The target is the ribonuclease P protein component from Bacteroidales: MSFRLYKKEKLRGEITVARLFDRSVEGNCSALVFPLRVAFSLNDRRAVKCPQFLVSIPKKRLHHAVDRVKMRRRVREAYRLNRHLLPPDLPVDIAFIYVASELKDYAAVERAVTRLLTKISQTLAPDSNDNQ

The starting design is a 64-residue minibinder: QESKMEMGTRIIDYVGRVLKREAGMGIEAMSDEKQQALLAAIGDLIKGKMSPAEFEAFLRRLMQ

In silico complex, binder last:
Amino acid sequence: MSFRLYKKEKLRGEITVARLFDRSVEGNCSALVFPLRVAFSLNDRRAVKCPQFLVSIPKKRLHHAVDRVKMRRRVREAYRLNRHLLPPDLPVDIAFIYVASELKDYAAVERAVTRLLTKISQTLAPDSNDNQ
Amino acid sequence: QESKMEMGTRIIDYVGRVLKREAGMGIEAMSDEKQQALLAAIGDLIKGKMSPAEFEAFLRRLMQ
């Protein structure tokens, strides 16, 4: 299996992204594993059925563009290497949001991404405890 | 002007500073359950379901 990040995995659409951010405050559509927060929601209506994600690194968190580029790459790499934790045909929209005020190393980022992906899968996967 | 997402991120940063100052700890040292509880409390604060005083009391419990 290729670990390359496919173009189809990039979350797009201004209305979809705005809706995802608005819903992240409403309930069980968010999680926190510092230094990342995630907002996520199923999008059964879109044609692309694989998970899609974006990374938000606010200027208020990291002031220098080179640091934001570096952190974005770390999150993307952690996702690429660990996306197998999600069902490959789960149409979930995912936004990772950086919430620390300094750079965190790759190990911290990968731990957060792994735990967040696991939590998304546990929340949305067909084998939830609700079937017991 | 400021979205609820931006408010939440700013409050998380504030909490990180408080935890370091008051308890010498980072948010990453808390259990997953405590981090999720923090996120829920921030949501309640933003929505007006929790007062600032109640939020400060919640933070003191987290530091125990």

The site spans target strands carrying S30 to V33, R37 and I97, along with loop residues such as F34, R61 and V99. The binder meets it with two helices and the loop between them. All structures and outcomes here are computed predictions, untested by experiment. Each design is ranked against the reference, the best one so far.

## Design 1: I27V and D32E

Problem: Binder I27 rests against target F34, and binder D32 forms a salt bridge with target R115. Would you expect I27V with D32E to destabilise the complex?

Solution: Yes, it is likely destabilised, so the start remains the reference. No reliable pose emerges. Both replacements conserve chemistry, so side-chain length may matter at one position or both.

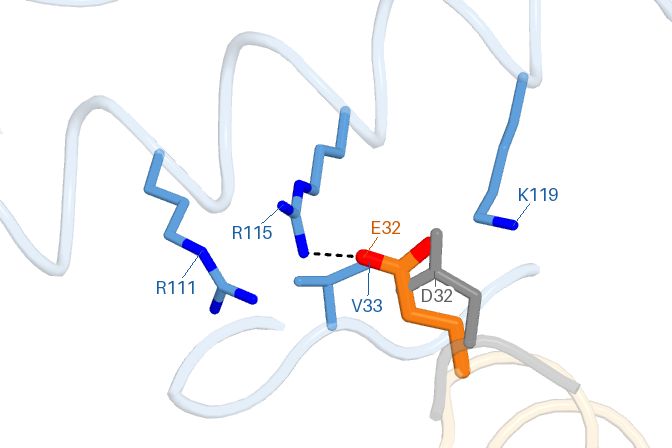
D32E beside target V33, R111, R115 and K119, with the old side chain gray, the new one orange and target residues blue. These views use one predicted model apiece and draw its polar contacts as dashes; some don't hold up in repeat predictions, and the text doesn't count them.

## Design 2: T9L and G43D

Problem: In binder helix 1, T9 touches target R61 and V99. G43, in helix 2, has no steady partner. What happens to affinity with T9L and G43D?

Solution: Predicted affinity rises, making this the reference. L9 keeps both neighbours, adds target P58 and makes a backbone hydrogen bond to R61, while D43 pairs with target R23. Either gain may outweigh two losses: binder M5's hydrogen bond to target R37, and binder D13's packing against R61.

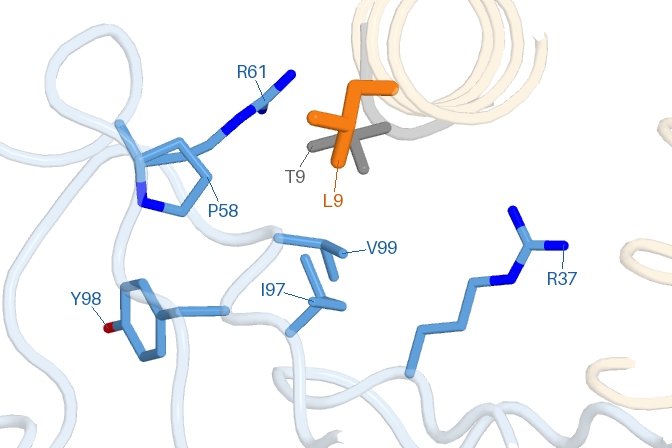
T9L among target P58, R61, I97 and V99.

## Design 3: R21K and A23N

Problem: Binder R21 and A23, in helix 1, make no lasting target contact. Is R21K with A23N beneficial, detrimental or neutral?

Solution: Neutral, by prediction, and the reference stays. Neither new residue engages the target, which probably explains the indifference.

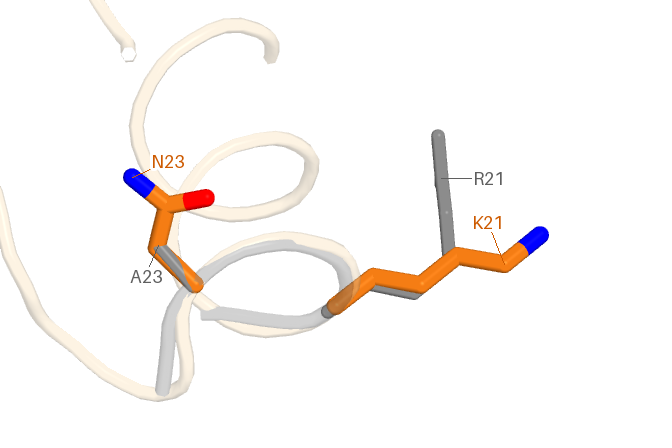
R21K and A23N, with no target residue close enough to draw.

## Design 4: L9Y and D13S

Problem: Binder L9 nestles among target P58, R61 and V99, and binder D13 pairs with that arginine. Would you expect L9Y with D13S to destabilise the complex?

Solution: Yes, a large loss is predicted, and neither is kept. The binder cannot be placed with confidence. Serine lacks the charge for a salt bridge, a plausible cause, though tyrosine may contribute.

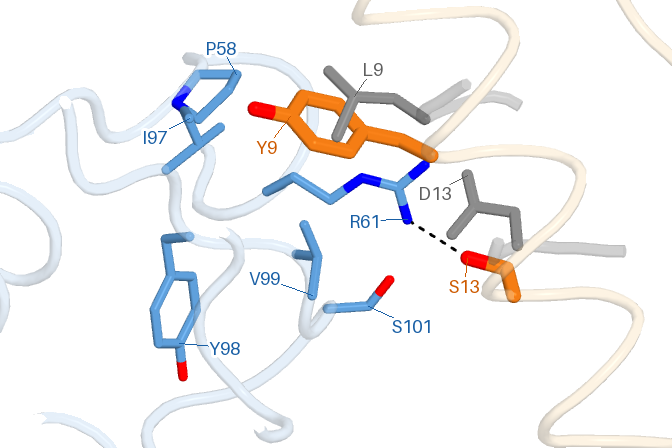
L9Y and D13S near target P58, R61, V99 and S101.

## Design 5: Q35S and L39H

Problem: In binder helix 2, Q35 hydrogen-bonds to the backbone of target F34, and L39 covers target S30, A31, L32 and R37. What happens to affinity with Q35S and L39H?

Solution: Predicted affinity falls sharply, with no dependable pose, and the reference stands. Serine may be too short to reach the backbone, or histidine too polar for leucine's place.

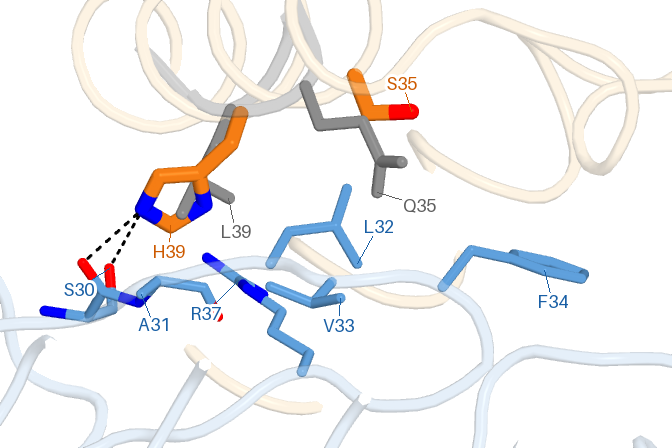
L39H and Q35S beside target S30 to F34 and R37.

## Design 6: L9F and L39F

Problem: Binder L9 contacts target P58, R61 and V99, while binder L39 lies across the target's S30 to L32 strand. Choose a label for L9F with L39F: beneficial, detrimental or neutral.

Solution: Detrimental, by prediction, so both leucines stay. The pose is uncertain. At least one ring may fit poorly, but this pair cannot tell us which.

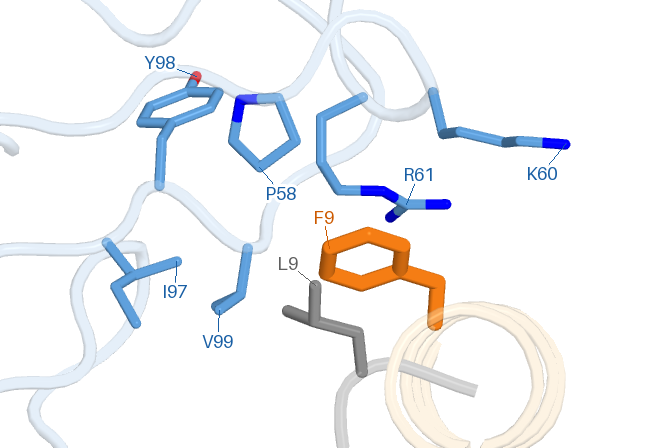
L9F among target P58, R61, I97 and V99.

## Design 7: E28I and D32Y

Problem: Binder loop residue E28 leans on target F34, and binder D32 touches and pairs with target R115. Would you expect E28I with D32Y to destabilise the complex?

Solution: Yes, likely by a lot, and the pair is dropped. No convincing pose appears. Removing two acids plausibly makes the binder a poorer match for this basic surface.

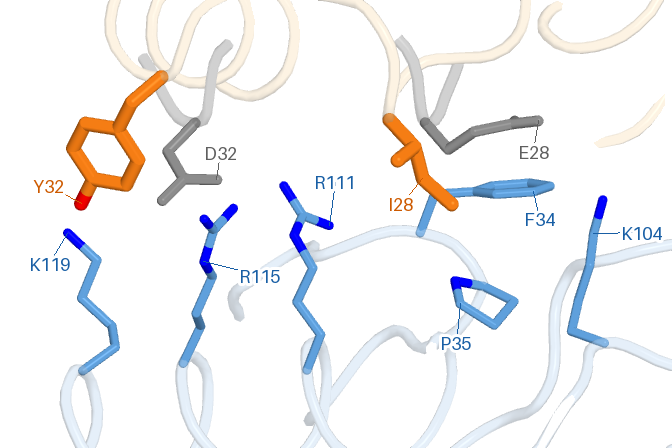
E28I and D32Y laid onto the earlier pose, near target F34, K104, R115 and K119.

## Design 8: G8F and L38F

Problem: Binder G8, in helix 1, only grazes target R37, as binder L38, in helix 2, does target L32. What happens to affinity with G8F and L38F?

Solution: Predicted affinity rises greatly, and both carry forward. F8 settles against target R37 and V99, F38 finds no steady partner, and binder E6 gains a salt bridge to target K60. The ring at position 8 may fill space that glycine leaves empty, although its effect is not isolated.

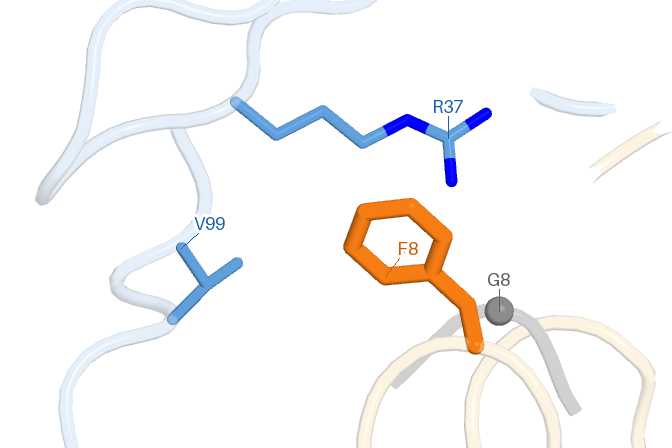
G8F beside target R37 and V99.

## Design 9: Q35M and D43G

Problem: Binder Q35 bonds to the backbone of target F34, and binder D43 now pairs with target R37. Is Q35M with D43G beneficial, detrimental or neutral?

Solution: Strongly detrimental in the prediction, with the pose unresolved, so the reference holds. Methionine cannot reproduce the amide's hydrogen bond and glycine has no charge; either loss could be responsible.

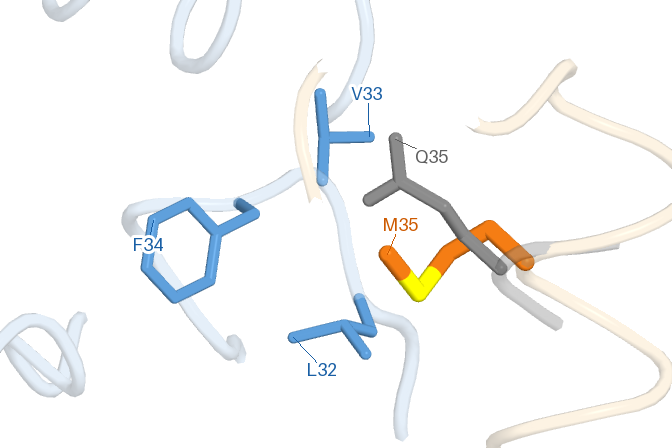
Q35M laid onto the earlier pose, beside target L32, V33 and F34.

## Design 10: F8E and I27T

Problem: Binder F8 lies against target R37 and V99, and binder I27 against target F34. Would you expect F8E with I27T to destabilise the complex?

Solution: Yes, severe destabilisation is expected, and neither is retained. There is no trustworthy pose. Both replacements remove nonpolar surface, and an acid near target R37 apparently does not compensate.

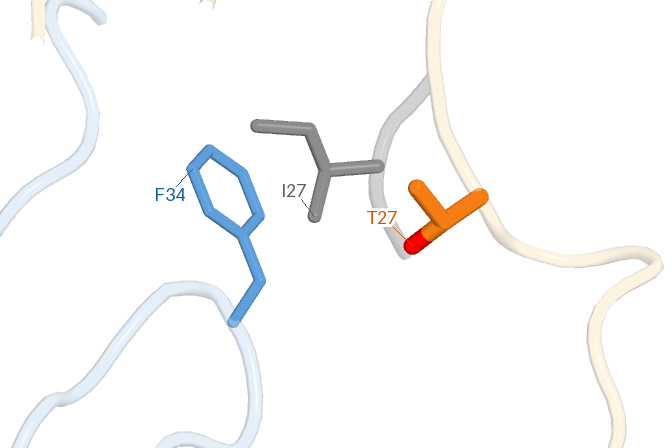
I27T laid onto the earlier pose, beside target F34.

## Design 11: Q36Y and L39W

Problem: Binder Q36 hydrogen-bonds to the backbone of target L32, and binder L39 sits on the same strand. What happens to affinity with Q36Y and L39W?

Solution: Predicted affinity drops steeply, leaving the reference unchanged. The binder has no clear placement. Large rings may hold helix 2 away from the strand, and the hydrogen bond may be lost too.

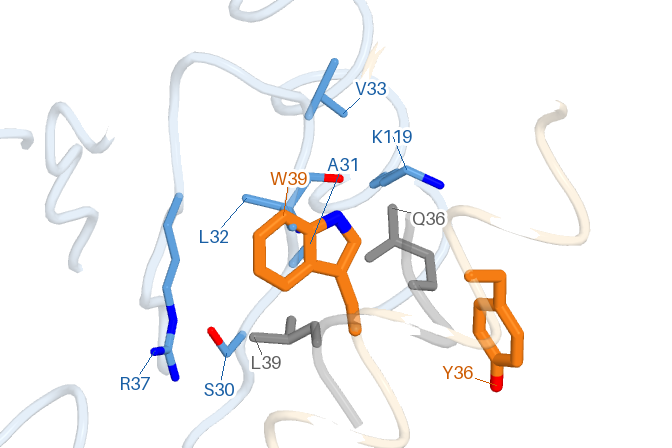
L39W and Q36Y laid onto the earlier pose, near target S30 to V33 and R37.

## Design 12: D13W and E28N

Problem: Binder D13 pairs with target R61, and binder E28 touches target F34. Choose a label for D13W with E28N: beneficial, detrimental or neutral.

Solution: Detrimental, by a wide predicted margin, and both are discarded. With the pose in doubt, the loss of two negative charges and tryptophan's bulk are all possible causes.

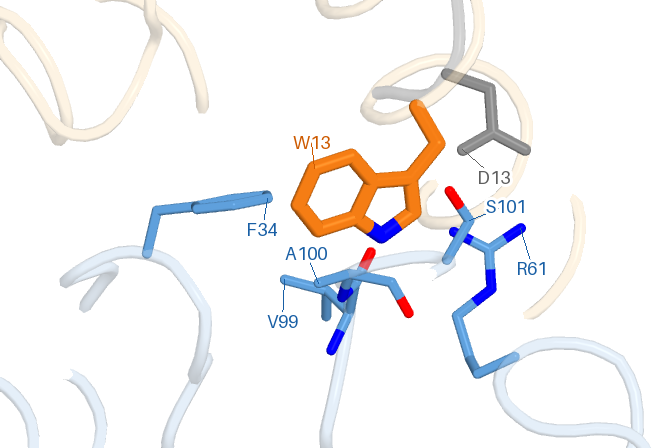
D13W laid onto the earlier pose, near target F34, R61, V99 and S101.

## Design 13: K47D

Problem: Binder K47, in helix 2, just brushes target R23. Would you expect K47D to destabilise the complex?

Solution: No, the complex is likely stabilised, and this becomes the reference. D47 forms a salt bridge with R23, as does binder D44, while binder D43 adds packing and a backbone hydrogen bond there. Reversing the charge probably lets the arginine settle into an acidic cluster.

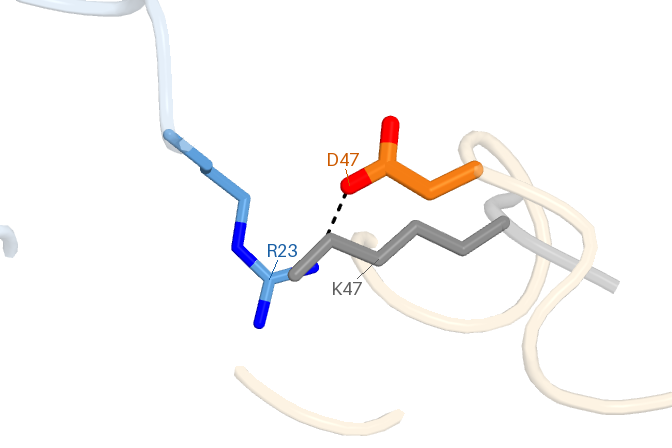
K47D beside target R23.

## Design 14: F8Y and D32P

Problem: Binder F8 contacts target R37 and V99, and binder D32 now pairs with target K119. What happens to affinity with F8Y and D32P?

Solution: Predicted affinity falls a long way, so the reference stays. Y8 keeps both neighbours, while P32 has no steady contact. Binder I12 shifts from target L32 to V99, and binder Q36 picks up target A31. Proline's rigidity, the missing charge or the added hydroxyl could be at fault; the contacts do not settle it.

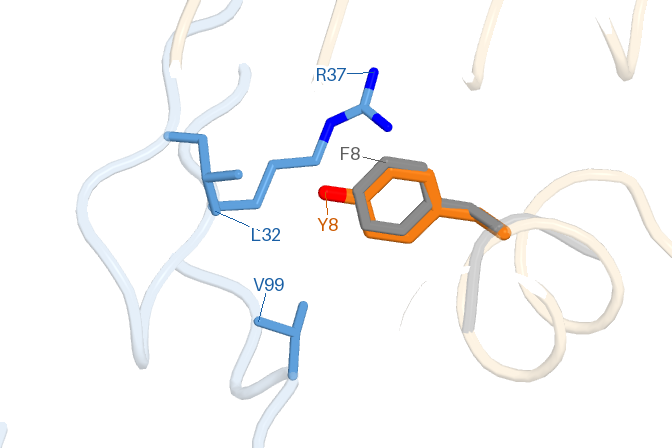
F8Y near target L32, R37 and V99.

## Design 15: E28N and D44P

Problem: Binder E28 rests on target F34, and binder D44 pairs with target R23. Is E28N with D44P beneficial, detrimental or neutral?

Solution: Heavily detrimental, the prediction says, and neither advances. No firm pose is found. Two acids disappear, and proline, lacking a backbone NH, may disrupt helix 2.

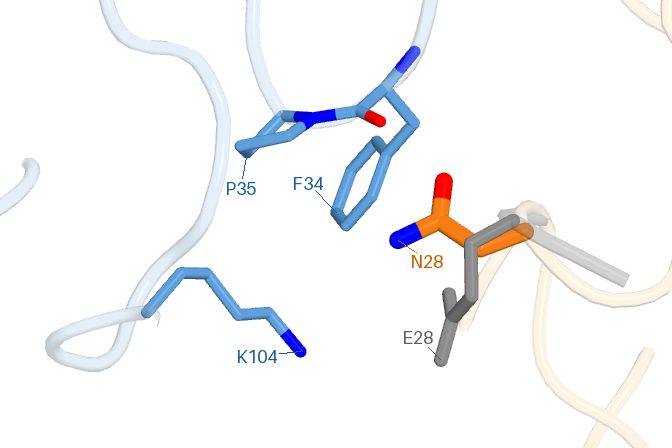
E28N laid onto the earlier pose, near target F34, P35 and K104.

## Design 16: A29D and F38L

Problem: Neither A29 in the binder's loop nor F38 in helix 2 holds a target contact. Would you expect A29D with F38L to destabilise the complex?

Solution: No, it is likely stabilised, giving a new reference. D29 has no steady partner, and the restored L38 only skims target L32. Elsewhere, binder I12 reaches target F34 and binder E28 pairs with target K104. The benefit may be indirect, through overall charge or a small shift in fit.

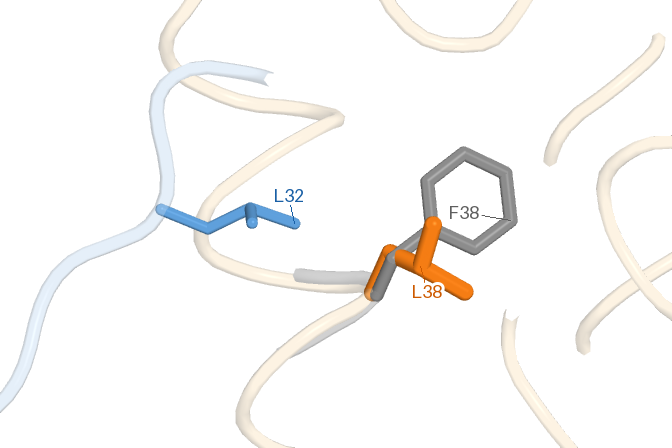
F38L beside target L32.

## Design 17: L9F

Problem: Binder L9 still touches target P58, R61 and V99. What happens to affinity with L9F alone?

Solution: Predicted affinity holds steady, and L9 stays. F9 adds target I97 to those contacts, while binder E28 and D32 lose their salt bridges. A ring seems tolerated here, which points to L39F as the trouble in design 6, although the surrounding sequence differs.

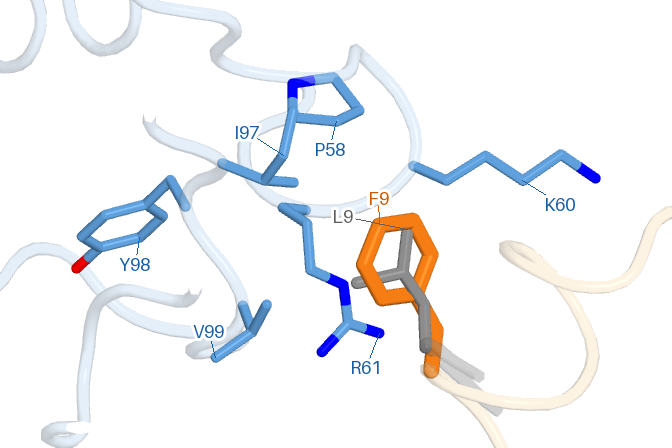
L9F among target P58, R61, I97 and V99.

## Design 18: E6D and M30L

Problem: Binder E6, in helix 1, pairs with target K60, while binder loop residue M30 has no regular contact. Choose a label for E6D with M30L: beneficial, detrimental or neutral.

Solution: Neutral, as computed, so neither is adopted. D6 keeps the salt bridge and also presses against K60, and L30 remains unengaged. Either acid seems to serve.

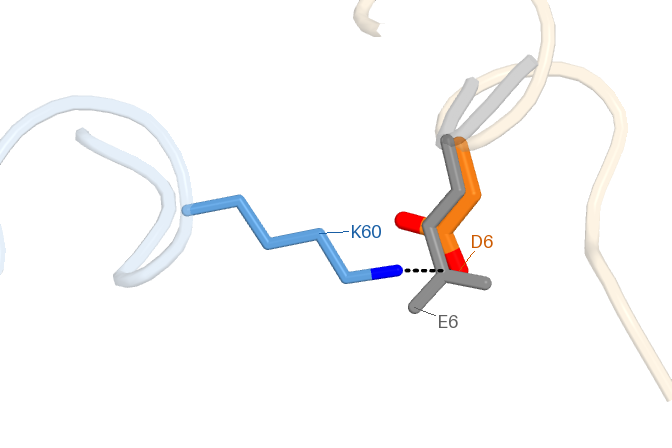
E6D beside target K60.

## Design 19: I12L and I27V

Problem: Binder I12, in helix 1, touches target L32 and F34, and binder I27 shares that ring. Would you expect I12L with I27V to destabilise the complex?

Solution: No, stability likely stays about the same, and the reference is kept. L12 contacts target F34 and V99, and V27 still reaches F34. Binder M5 gains target R37, while binder F8 and D32 lose target V99 and K119 respectively. Similar nonpolar side chains appear to cover for one another, which casts suspicion on D32E in design 1.

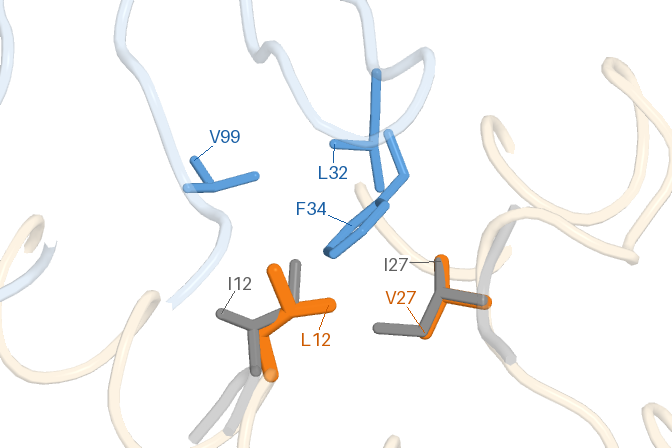
I12L and I27V near target L32, F34 and V99.

## What this target wants

The highest-ranked variant is design 16: QESKMEMFLRIIDYVGRVLKREAGMGIEDMSDEKQQALLAAIDDLIDGKMSPAEFEAFLRRLMQ

It carries G8F, T9L, A29D, G43D and K47D, ranks far above the start, and has a confidently predicted interface.

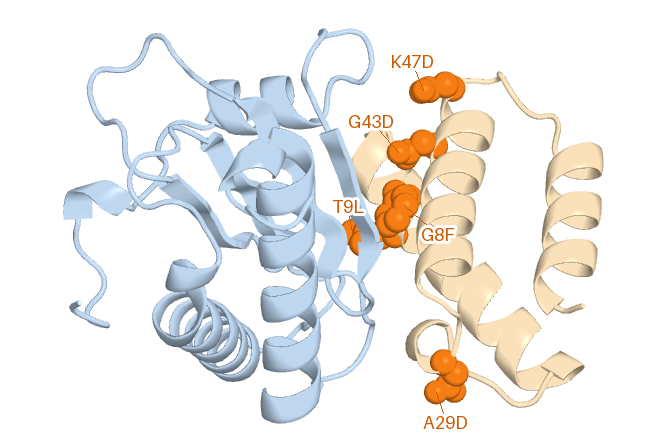
The final complex, with the target pale blue, the binder pale orange and side chains that differ from the start as orange spheres.

The predictions favor a nonpolar centre. Binder M5 covers target F21 and I97, F8 covers target R37 and V99, and leucine or phenylalanine at position 9 meets target P58, R61 and V99. Aliphatic side chains at binder positions 12 and 27 suit target F34. In helix 2, L39 fits the target strand while Q35 and Q36 hydrogen-bond to the target's backbone.

Around that centre, they favor binder acids facing target bases: E6 or D6 with K60, D13 with R61, D43 with R37, and D44 and D47 with R23. Only K47D shows a gain in isolation. Binder E28 and D32 also look worth keeping, though their salt bridges can lapse at little predicted cost.

The predictions disfavor lysine at binder position 47. More tentatively, since these replacements come in pairs, they argue against rings at 39, polar residues at 8 and 27, prolines in helix 2, and giving up the interface glutamines or acids.